How does a protein grip a helical surface crowded with arginine and lysine? These long, flexible side chains end in positive charges that are comfortable in water, and a binder has to compensate for whatever water it displaces. That is the problem posed by small ribosomal subunit protein bS20 from Flavobacterium johnsoniae.

The target sequence: MANHKSALKRIRSNEKRRVLNRYQHKTTRNAIKALRLATDKSDAAAKLSTVISMIDKLAKKNIIHDNKASNLKSKLTKHVAKL

The starting binder, a nanobody: DVQLVESGGGLVQPGGSLRLSCAASGRTSSIYEMGWFRQAPGKEREFIGAIEWEDGSTYYALSEKGRFTISRDNSKNTLYLQMNSLRPEDTAVYYCAANFAFDSREEEDFDYWGQGTLVTVSS

Predicted starting complex, target first:
């Protein structure tokens, strides 16, 4: 069974991880927003590979599920293609 | 740049029903999902539920009790909240919000907000 010190360490570790995940989540959200709002195809295409990489990093860290990441990348790629 | 305008709020008796509407205009093709929040007097804004704009998939707060239904009409760029079996504790300002990235239940992740519509449930 976990003791009191082990429980406190787990709480502090979870808080640090939550803060890091929130930052990466927010940064990726902002990049996706910029991509969805872009009206110039050349500009959007230049951003797309970076945004895909950011989404892949979220999936690798289990911040979002792989199926969500794949769906999101597919829809963003189609969005850029239609510009 | 999306503009959201809620309507349909008002005074309703306990046990009654009300349908809220949220008309979206501007860059609506860029919306990933739309959601409903509410804020009762002296309380924090509470997530009710959301709908993914392209495919119509809905999800609701865990505290939601099955009395509320979210829907949309893509031809009118309008989001709806059907509220049934209303109670005095449902009294709040109801907000429509739009999210441009991916799924979230957090108000900070919604990019555009309406002004809100007041719902008062009073006996």
């Amino acid at each position: 069974m976990a003791n009191h010190k082990s429980a406190l360490k787990r709480i502090r570790s979870n808080e640090k991880r939550r803060v890091l995940n929130r930052y990466q989540h927010k940064t990726t959200r902002n990049a996706i927003k910029a991509l969805r709002l872009a009206t110039d195809k050349s500009d959007a295409a230049a951003k797309l590979s970076t945004v895909i990489s950011m989404i892949d990093k979220l999936a690798k860290k289990n911040i979002i599920h792989d199926n969500k990441a794949s769906n999101l990348k597919s829809k963003l790629t189609k969005h850029v293609a239609k510009l | 740049d999306v503009q959201l305008v809620e309507s349909g709020g008002g005074l309703v008796q306990p046990g009654g029903s009300l349908r809220l509407s949220c008309a979206a205009s501007g860059r609506t093709s860029s919306i990933y999902e739309m959601g409903w929040f509410r804020q009762a007097p002296g309380k924090e804004r509470e997530f009710i539920g959301a709908i993914e704009w392209e495919d119509g998939s809905t999800y609701y707060a865990l505290s939601e009790k099955g009395r509320f239904t979210i829907s949309r009409d893509n031809s009118k760029n309008t989001l709806y909240l059907q509220m049934n079996s209303l109670r005095p504790e449902d009294t709040a300002v109801y907000y429509c919000a739009a999210n441009f990235a991916f799924d979230s239940r957090e108000e900070e992740d919604f990019d555009y907000w309406g002004q809100g519509t007041l719902v008062t449930v009073s006996s």

Every structure and every change in binding described here comes from computation, not from experiment. Each step edits the binder and is ranked against the parent sequence, meaning the best design up to that point. Residues are numbered sequentially along each chain, not by an antibody scheme, and CDR1 to CDR3 are the nanobody's binding loops.

What happens when F100I and S104E are made in CDR3?

The binder's F100 lies against target K33 and L37, with its backbone hydrogen-bonded to R36, while binder S104 only grazes target R29. Computed binding goes down sharply. The variant cannot be placed reliably on the target, so no new contacts explain the result. Isoleucine branches close to the backbone and may fit poorly here, but either edit could be responsible.

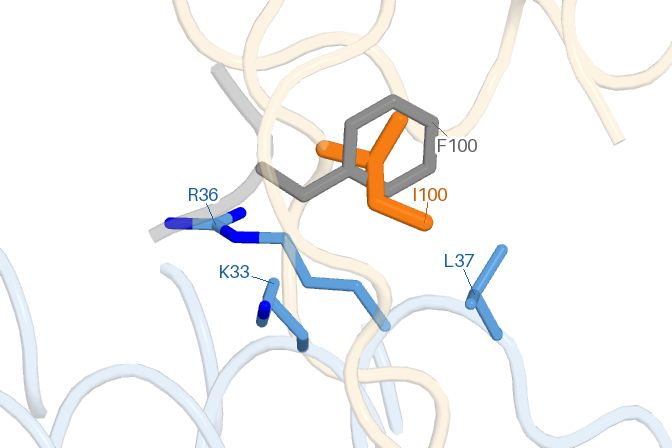
F100I is laid onto the parent's pose, with the old side chain in gray, the new one in orange, and target K33, R36 and L37 in blue. In every panel, a dashed line is a polar contact in that particular model; the discussion ignores those that don't recur across predictions.

How does S30D fare together with F100W?

In CDR1, binder S30 rests on target R36 and hydrogen-bonds to its backbone, while F100 covers target K33 and L37. The result is a large predicted loss, with no dependable model of the complex. Tryptophan may be too bulky, or aspartate may sit badly beside the target's backbone oxygens.

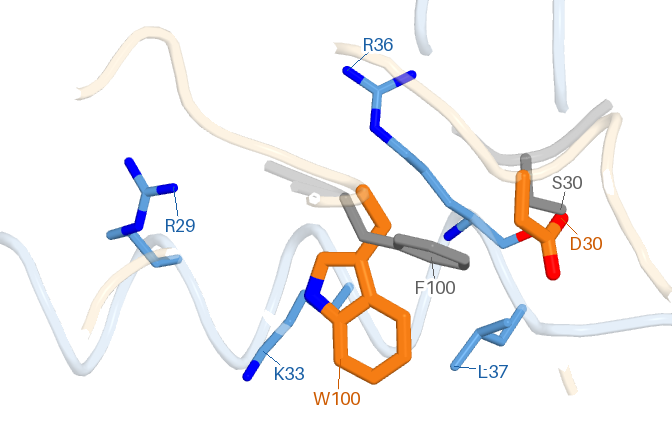
F100W and S30D are overlaid on the parent's pose near target R29, K33, R36 and L37.

What if the same positions take S30I and F100L?

Again the serine meets target R36, and the phenylalanine meets target K33, R36 and L37. This pair is predicted to be beneficial, and the variant becomes the parent sequence. L100 keeps the backbone bond to target R36 and the contact with L37. I30 only brushes those residues, but binder R27 gains a hydrogen bond to the backbone of target R36. A smaller nonpolar group at 100 may let the loops settle better, though neither edit is tested alone.

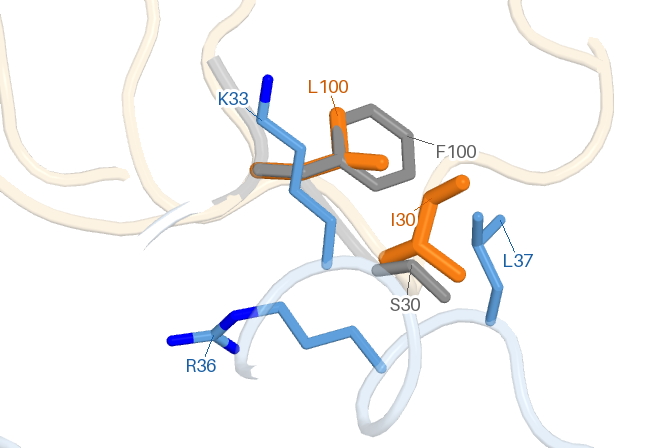
F100L and S30I appear beside target K33, R36 and L37.

What do R27K and L100E do?

Binder R27 leans on target L37 and hydrogen-bonds to the backbone of R36 and L37, the same target residues that L100 contacts. The modelled interaction gets much weaker, and its geometry is uncertain. Lysine lacks arginine's broad hydrogen-bonding head, and glutamate brings a charge up against a leucine, so both are plausible causes.

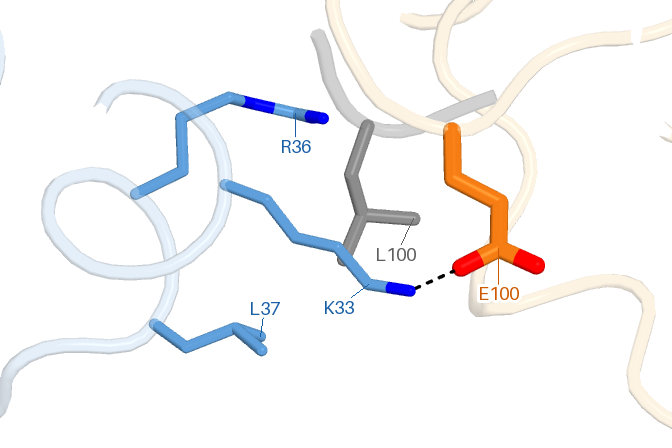
L100E is shown with target K33, R36 and L37.

How does the binder respond to I30Q and N99Q?

Its I30 has only marginal contact with target R36 and L37, and its N99 hydrogen-bonds to target R29. The step is computed to be strongly unfavorable. No trustworthy pose emerges, so it is only a guess that glutamine's extra carbon at 99 misplaces the amide.

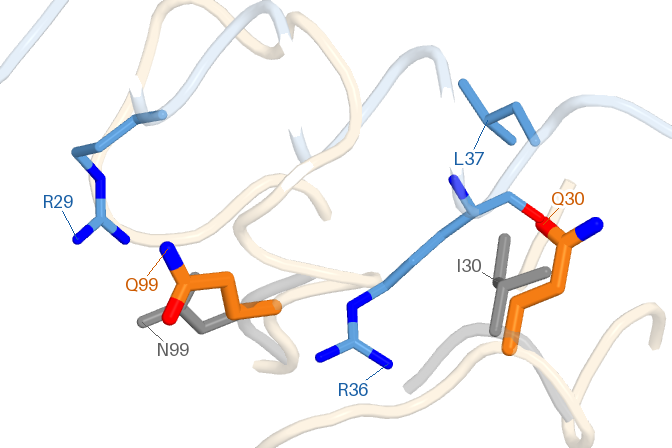
N99Q and I30Q are superimposed on the parent's pose by target R29, R36 and L37.

What comes of combining F102D, D103Q and D111I?

Binder F102 nestles among target H25, R29, I32, L58 and L72, while D103 and D111 form salt bridges to target K68 and K33, respectively. Computed binding goes down. D102 gains a salt bridge to target R29 and a hydrogen bond to H25 but no longer reaches I32 or L58, and the bridges from binder positions 103 and 111 disappear. The new polar contacts probably do not repay the lost packing and charge pairing.

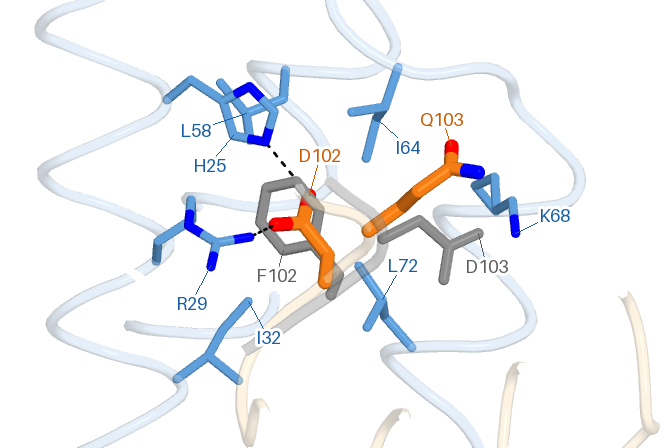
F102D and D103Q are drawn among target H25, R29, I32, L58, K68 and L72.

And what of Y32K, F102R and D109E?

Binder Y32 lies against target R36, F102 occupies the patch around target I32 and L72, and D109 holds target R29 through both charge and backbone. A large predicted loss follows, and the binding mode is unresolved. Arginine at 102 may suit neither the nonpolar patch nor its positive rim, although the other edits could contribute.

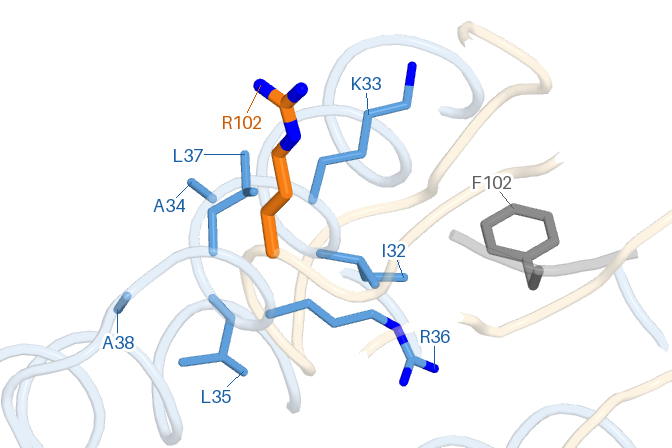
F102R is laid onto the parent's pose, with target residues I32 through A38 drawn.

Where do I30F, D55I and D109W lead?

Binder I30 skims target R36 and L37, D55 in CDR2 pairs with target K75, and D109 pairs with target R29. Together the edits are predicted to be highly deleterious. There is no reliable structure to inspect, but trading salt-bridging acids for nonpolar bulk is a likely cost on so positive a surface.

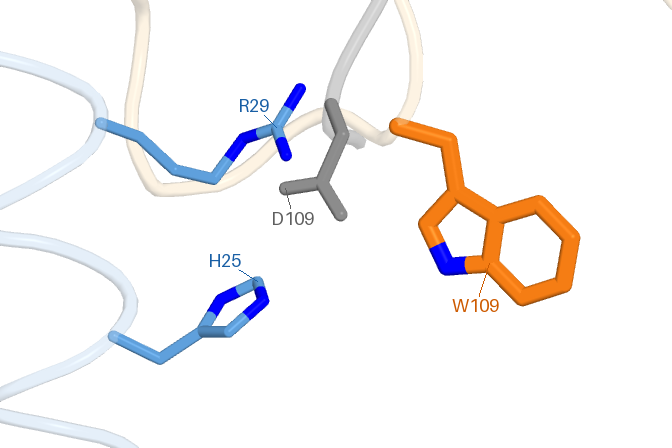
D109W is overlaid on the parent's pose next to target H25 and R29.

What is the effect of I30D with D103Q?

The binder's I30 sits loosely by target R36 and L37, and its D103 makes a salt bridge with target K68. Computed binding falls steeply, leaving no convincing pose. An earlier variant carrying D103Q does keep a pose, which casts some suspicion on aspartate at 30 without isolating it.

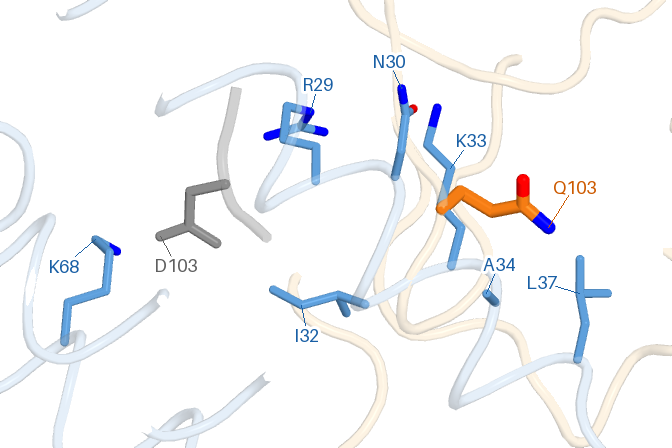
D103Q is set on the parent's pose, with target residues including R29, K33 and K68.

How do L100E and F102I work out?

Binder L100 contacts target R36 and L37, and F102 spans target H25, R29, I32, L58 and L72. The modelled interaction becomes far weaker, and the new contacts cannot be read with confidence. This echoes the earlier step containing L100E and suggests that position 100 tolerates an acid poorly, despite the positive charges nearby.

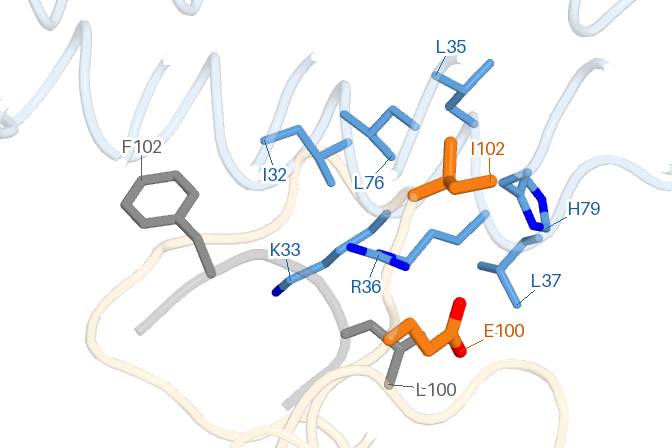
F102I and L100E are laid onto the parent's pose, with target residues including I32, K33, R36 and L37.

What follows from I30S, A101G and F102I?

Binder I30 grazes target R36 and L37, A101 rests against target R29, I32 and K33, and F102 reaches across target I32 to L58 and L72. Computed binding goes up, and all three edits pass into the parent sequence.

I102 stays against target H25, R29, I32 and L72, giving up L58 and a backbone bond to R29. G101 loses alanine's packing but hydrogen-bonds through its backbone to target R36, while S30 remains peripheral. Binder D103 gains a backbone bond to target H25, D111 takes over from D109 in the salt bridge to target R29, and binder R27 loses its bond to target R36. Smaller residues may allow CDR3 to reseat itself, but the credit belongs to the combination.

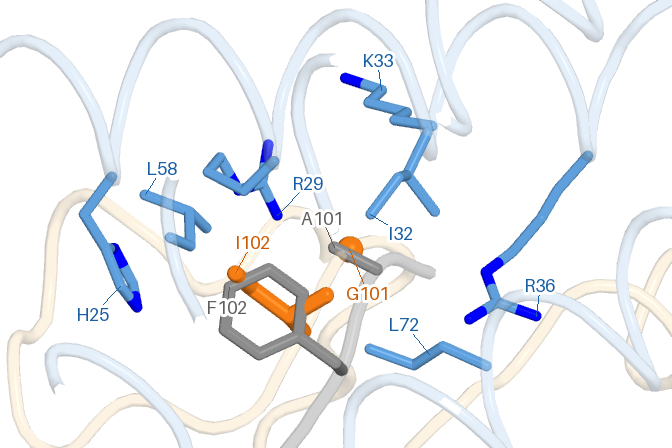
F102I and A101G appear among target H25, R29, I32, R36, L58 and L72.

What do S30I, N99S and G101A bring?

Binder S30 lightly touches target R36 and L37, N99 bonds to target R29, and the G101 backbone bonds to target R36. The step is computed to be unfavorable. S99 still bonds to target R29, and CDR1 gains hydrogen bonds around target R36 and A38. A101 swaps its backbone bond for contact with target R29, I32 and K33, while binder Y32 and E52 let go of target K68. The binder may be shifting toward CDR1 at a net cost.

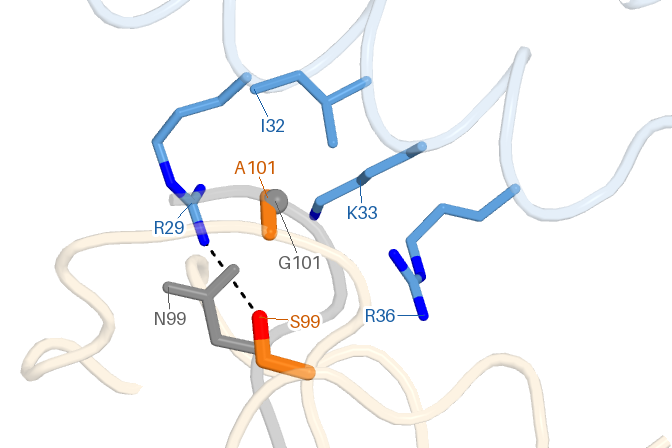
G101A and N99S are shown against target R29, I32, K33 and R36.

What if S30I and N99S come with I102F instead?

Binder S30 borders target R36 and L37, N99 bonds to target R29, and I102 sits among target H25, R29, I32 and L72. The outcome is a predicted loss. F102 reaches further, to target T28, L58 and I64, and I30 remains marginal. However, S99 lacks the bond to target R29, binder R27 stops resting on target L37, and binder Y32 and E52 again lose their bonds to target K68. More local packing apparently need not improve the whole interface.

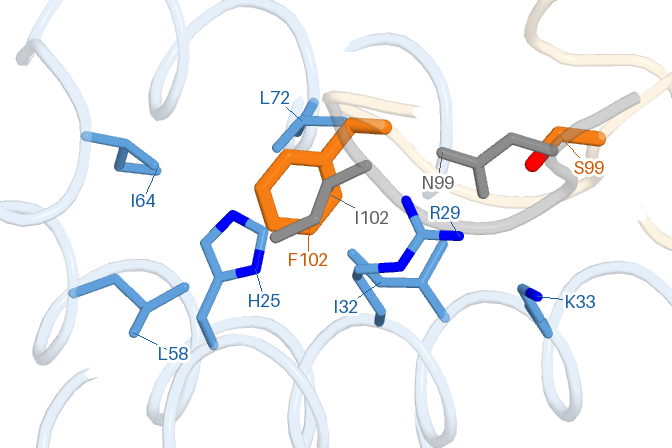
I102F and N99S are drawn with target H25, R29, I32, L58, I64 and L72.

How do S30I, G101A and I102Y compare with the parent sequence?

Binder S30 lies at the fringe near target R36, G101 bonds to that arginine, and I102 covers the patch around target I32 and L72. The modelled interaction gets weaker. Y102 keeps that packing and adds hydrogen bonds to target H25 and R29, and A101 retains the bond to target R36. Binder Y32 loses its bond to target K68, however, as does D103 to target H25. With gains and losses so mixed, the contacts give no clear explanation.

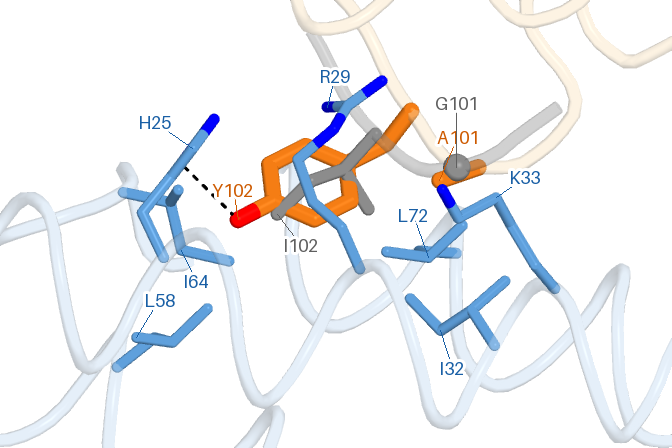
I102Y and G101A are seen near target H25, R29, I32, K33 and L72.

What happens with Y32E, E106D and D109W?

Binder Y32 touches target R36 and L72 and bonds to K68, E106 lies along target R22, and D109 engages target R22 and R29. The predicted loss is large, and no placement is credible. Removing the tyrosine ring or the charge at 109 could each be costly, and the shorter acid at 106 may lack reach.

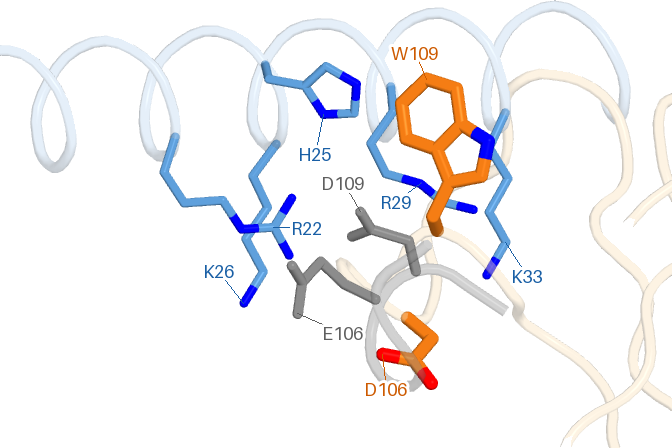
D109W and E106D are superimposed on the parent's pose near target R22, H25, K26 and R29.

How does the site take S30D, G101Y and I102H?

Binder S30 brushes target R36 and L37, G101 bonds to target R36, and I102 meets target H25, R29, I32 and L72. Computed binding drops a long way, and the complex is poorly defined. Tyrosine may crowd the space around glycine, histidine may be too polar, and aspartate at 30 is again a suspect.

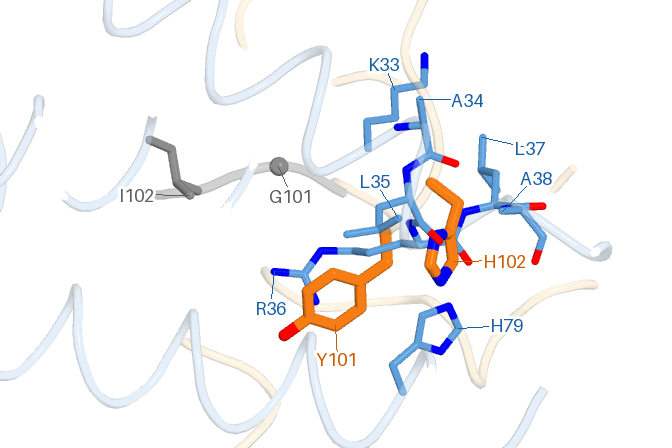
I102H and G101Y are overlaid on the parent's pose, with target residues including K33, R36 and L37.

What about Y32W, L100P and I102L?

Binder Y32 contacts target R36, K68 and L72, and I102 lies by target I32. Binder L100 rests on target K33 and L37, with a backbone bond to R36. The combination is predicted to be severely deleterious, with no firm pose to interpret. Proline may distort the CDR3 backbone, and tryptophan lacks the tyrosine hydroxyl that probably serves target K68.

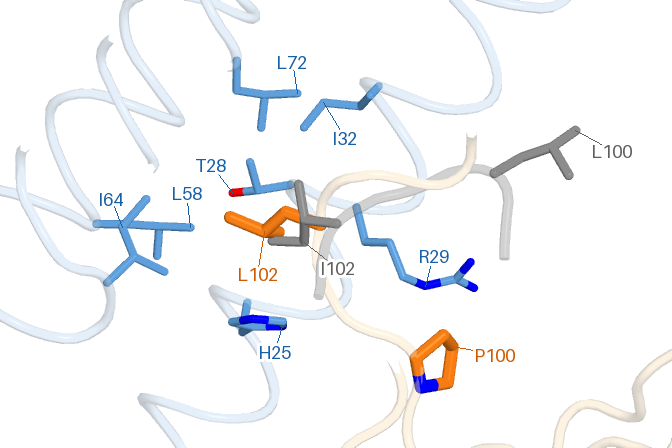
I102L and L100P are shown with target H25, R29, I32, L58 and L72.

What results from L100D, D103W and E106F?

Binder L100 meets target K33, R36 and L37, D103 links to target H25 and K68, and E106 leans on target R22. This step is computed to be very unfavorable, and the variant's position is uncertain. It probably misplaces charge, adding an acid at a nonpolar contact while removing acids beside basic residues.

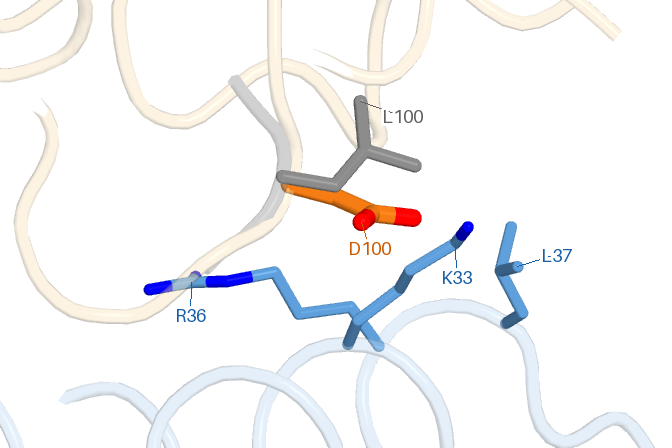
L100D is laid onto the parent's pose beside target K33, R36 and L37.

Which design ranks highest overall?

It is the variant from the I30S, A101G and F102I step, which differs from the start by F100L, A101G and F102I. Its predicted gain over the start is large, and confidence in its modelled interface is moderate.

Its sequence: DVQLVESGGGLVQPGGSLRLSCAASGRTSSIYEMGWFRQAPGKEREFIGAIEWEDGSTYYALSEKGRFTISRDNSKNTLYLQMNSLRPEDTAVYYCAANLGIDSREEEDFDYWGQGTLVTVSS

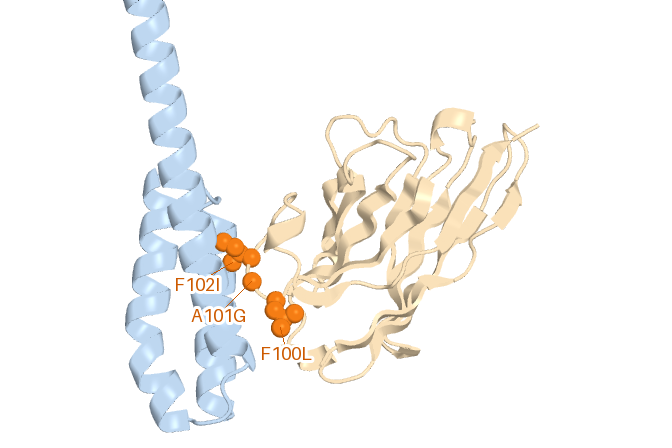
The whole final complex shows the target in pale blue and the binder in pale orange, with the side chains that differ from the start as orange spheres.

So what does this target want from a binder?

The predictions favor a compact, nonpolar stretch of CDR3 surrounded by acids. At its center, leucine at 100 covers target K33 and L37, the backbone at 100 and glycine 101 bonds to target R36, and isoleucine at 102 meets target H25, R29, I32 and L72. Around it, binder E52, E54 and D103 pair with target K68 or K75, while binder E108, D109 and D111 pair with target R22, R29 or K33. Hydrogen bonds from binder R27, Y32 and N99 reach the target's L37 backbone, K68 and R29, respectively.

Because the edits come in groups, the warnings are inferences. The predictions disfavor variants with an acid, proline, isoleucine or tryptophan at 100, bulk at 101, a charged or polar group at 102, or aspartate at 30. They also disfavor replacing the surrounding acids with large nonpolar residues, or adding contacts elsewhere while loosening the hold on target K68.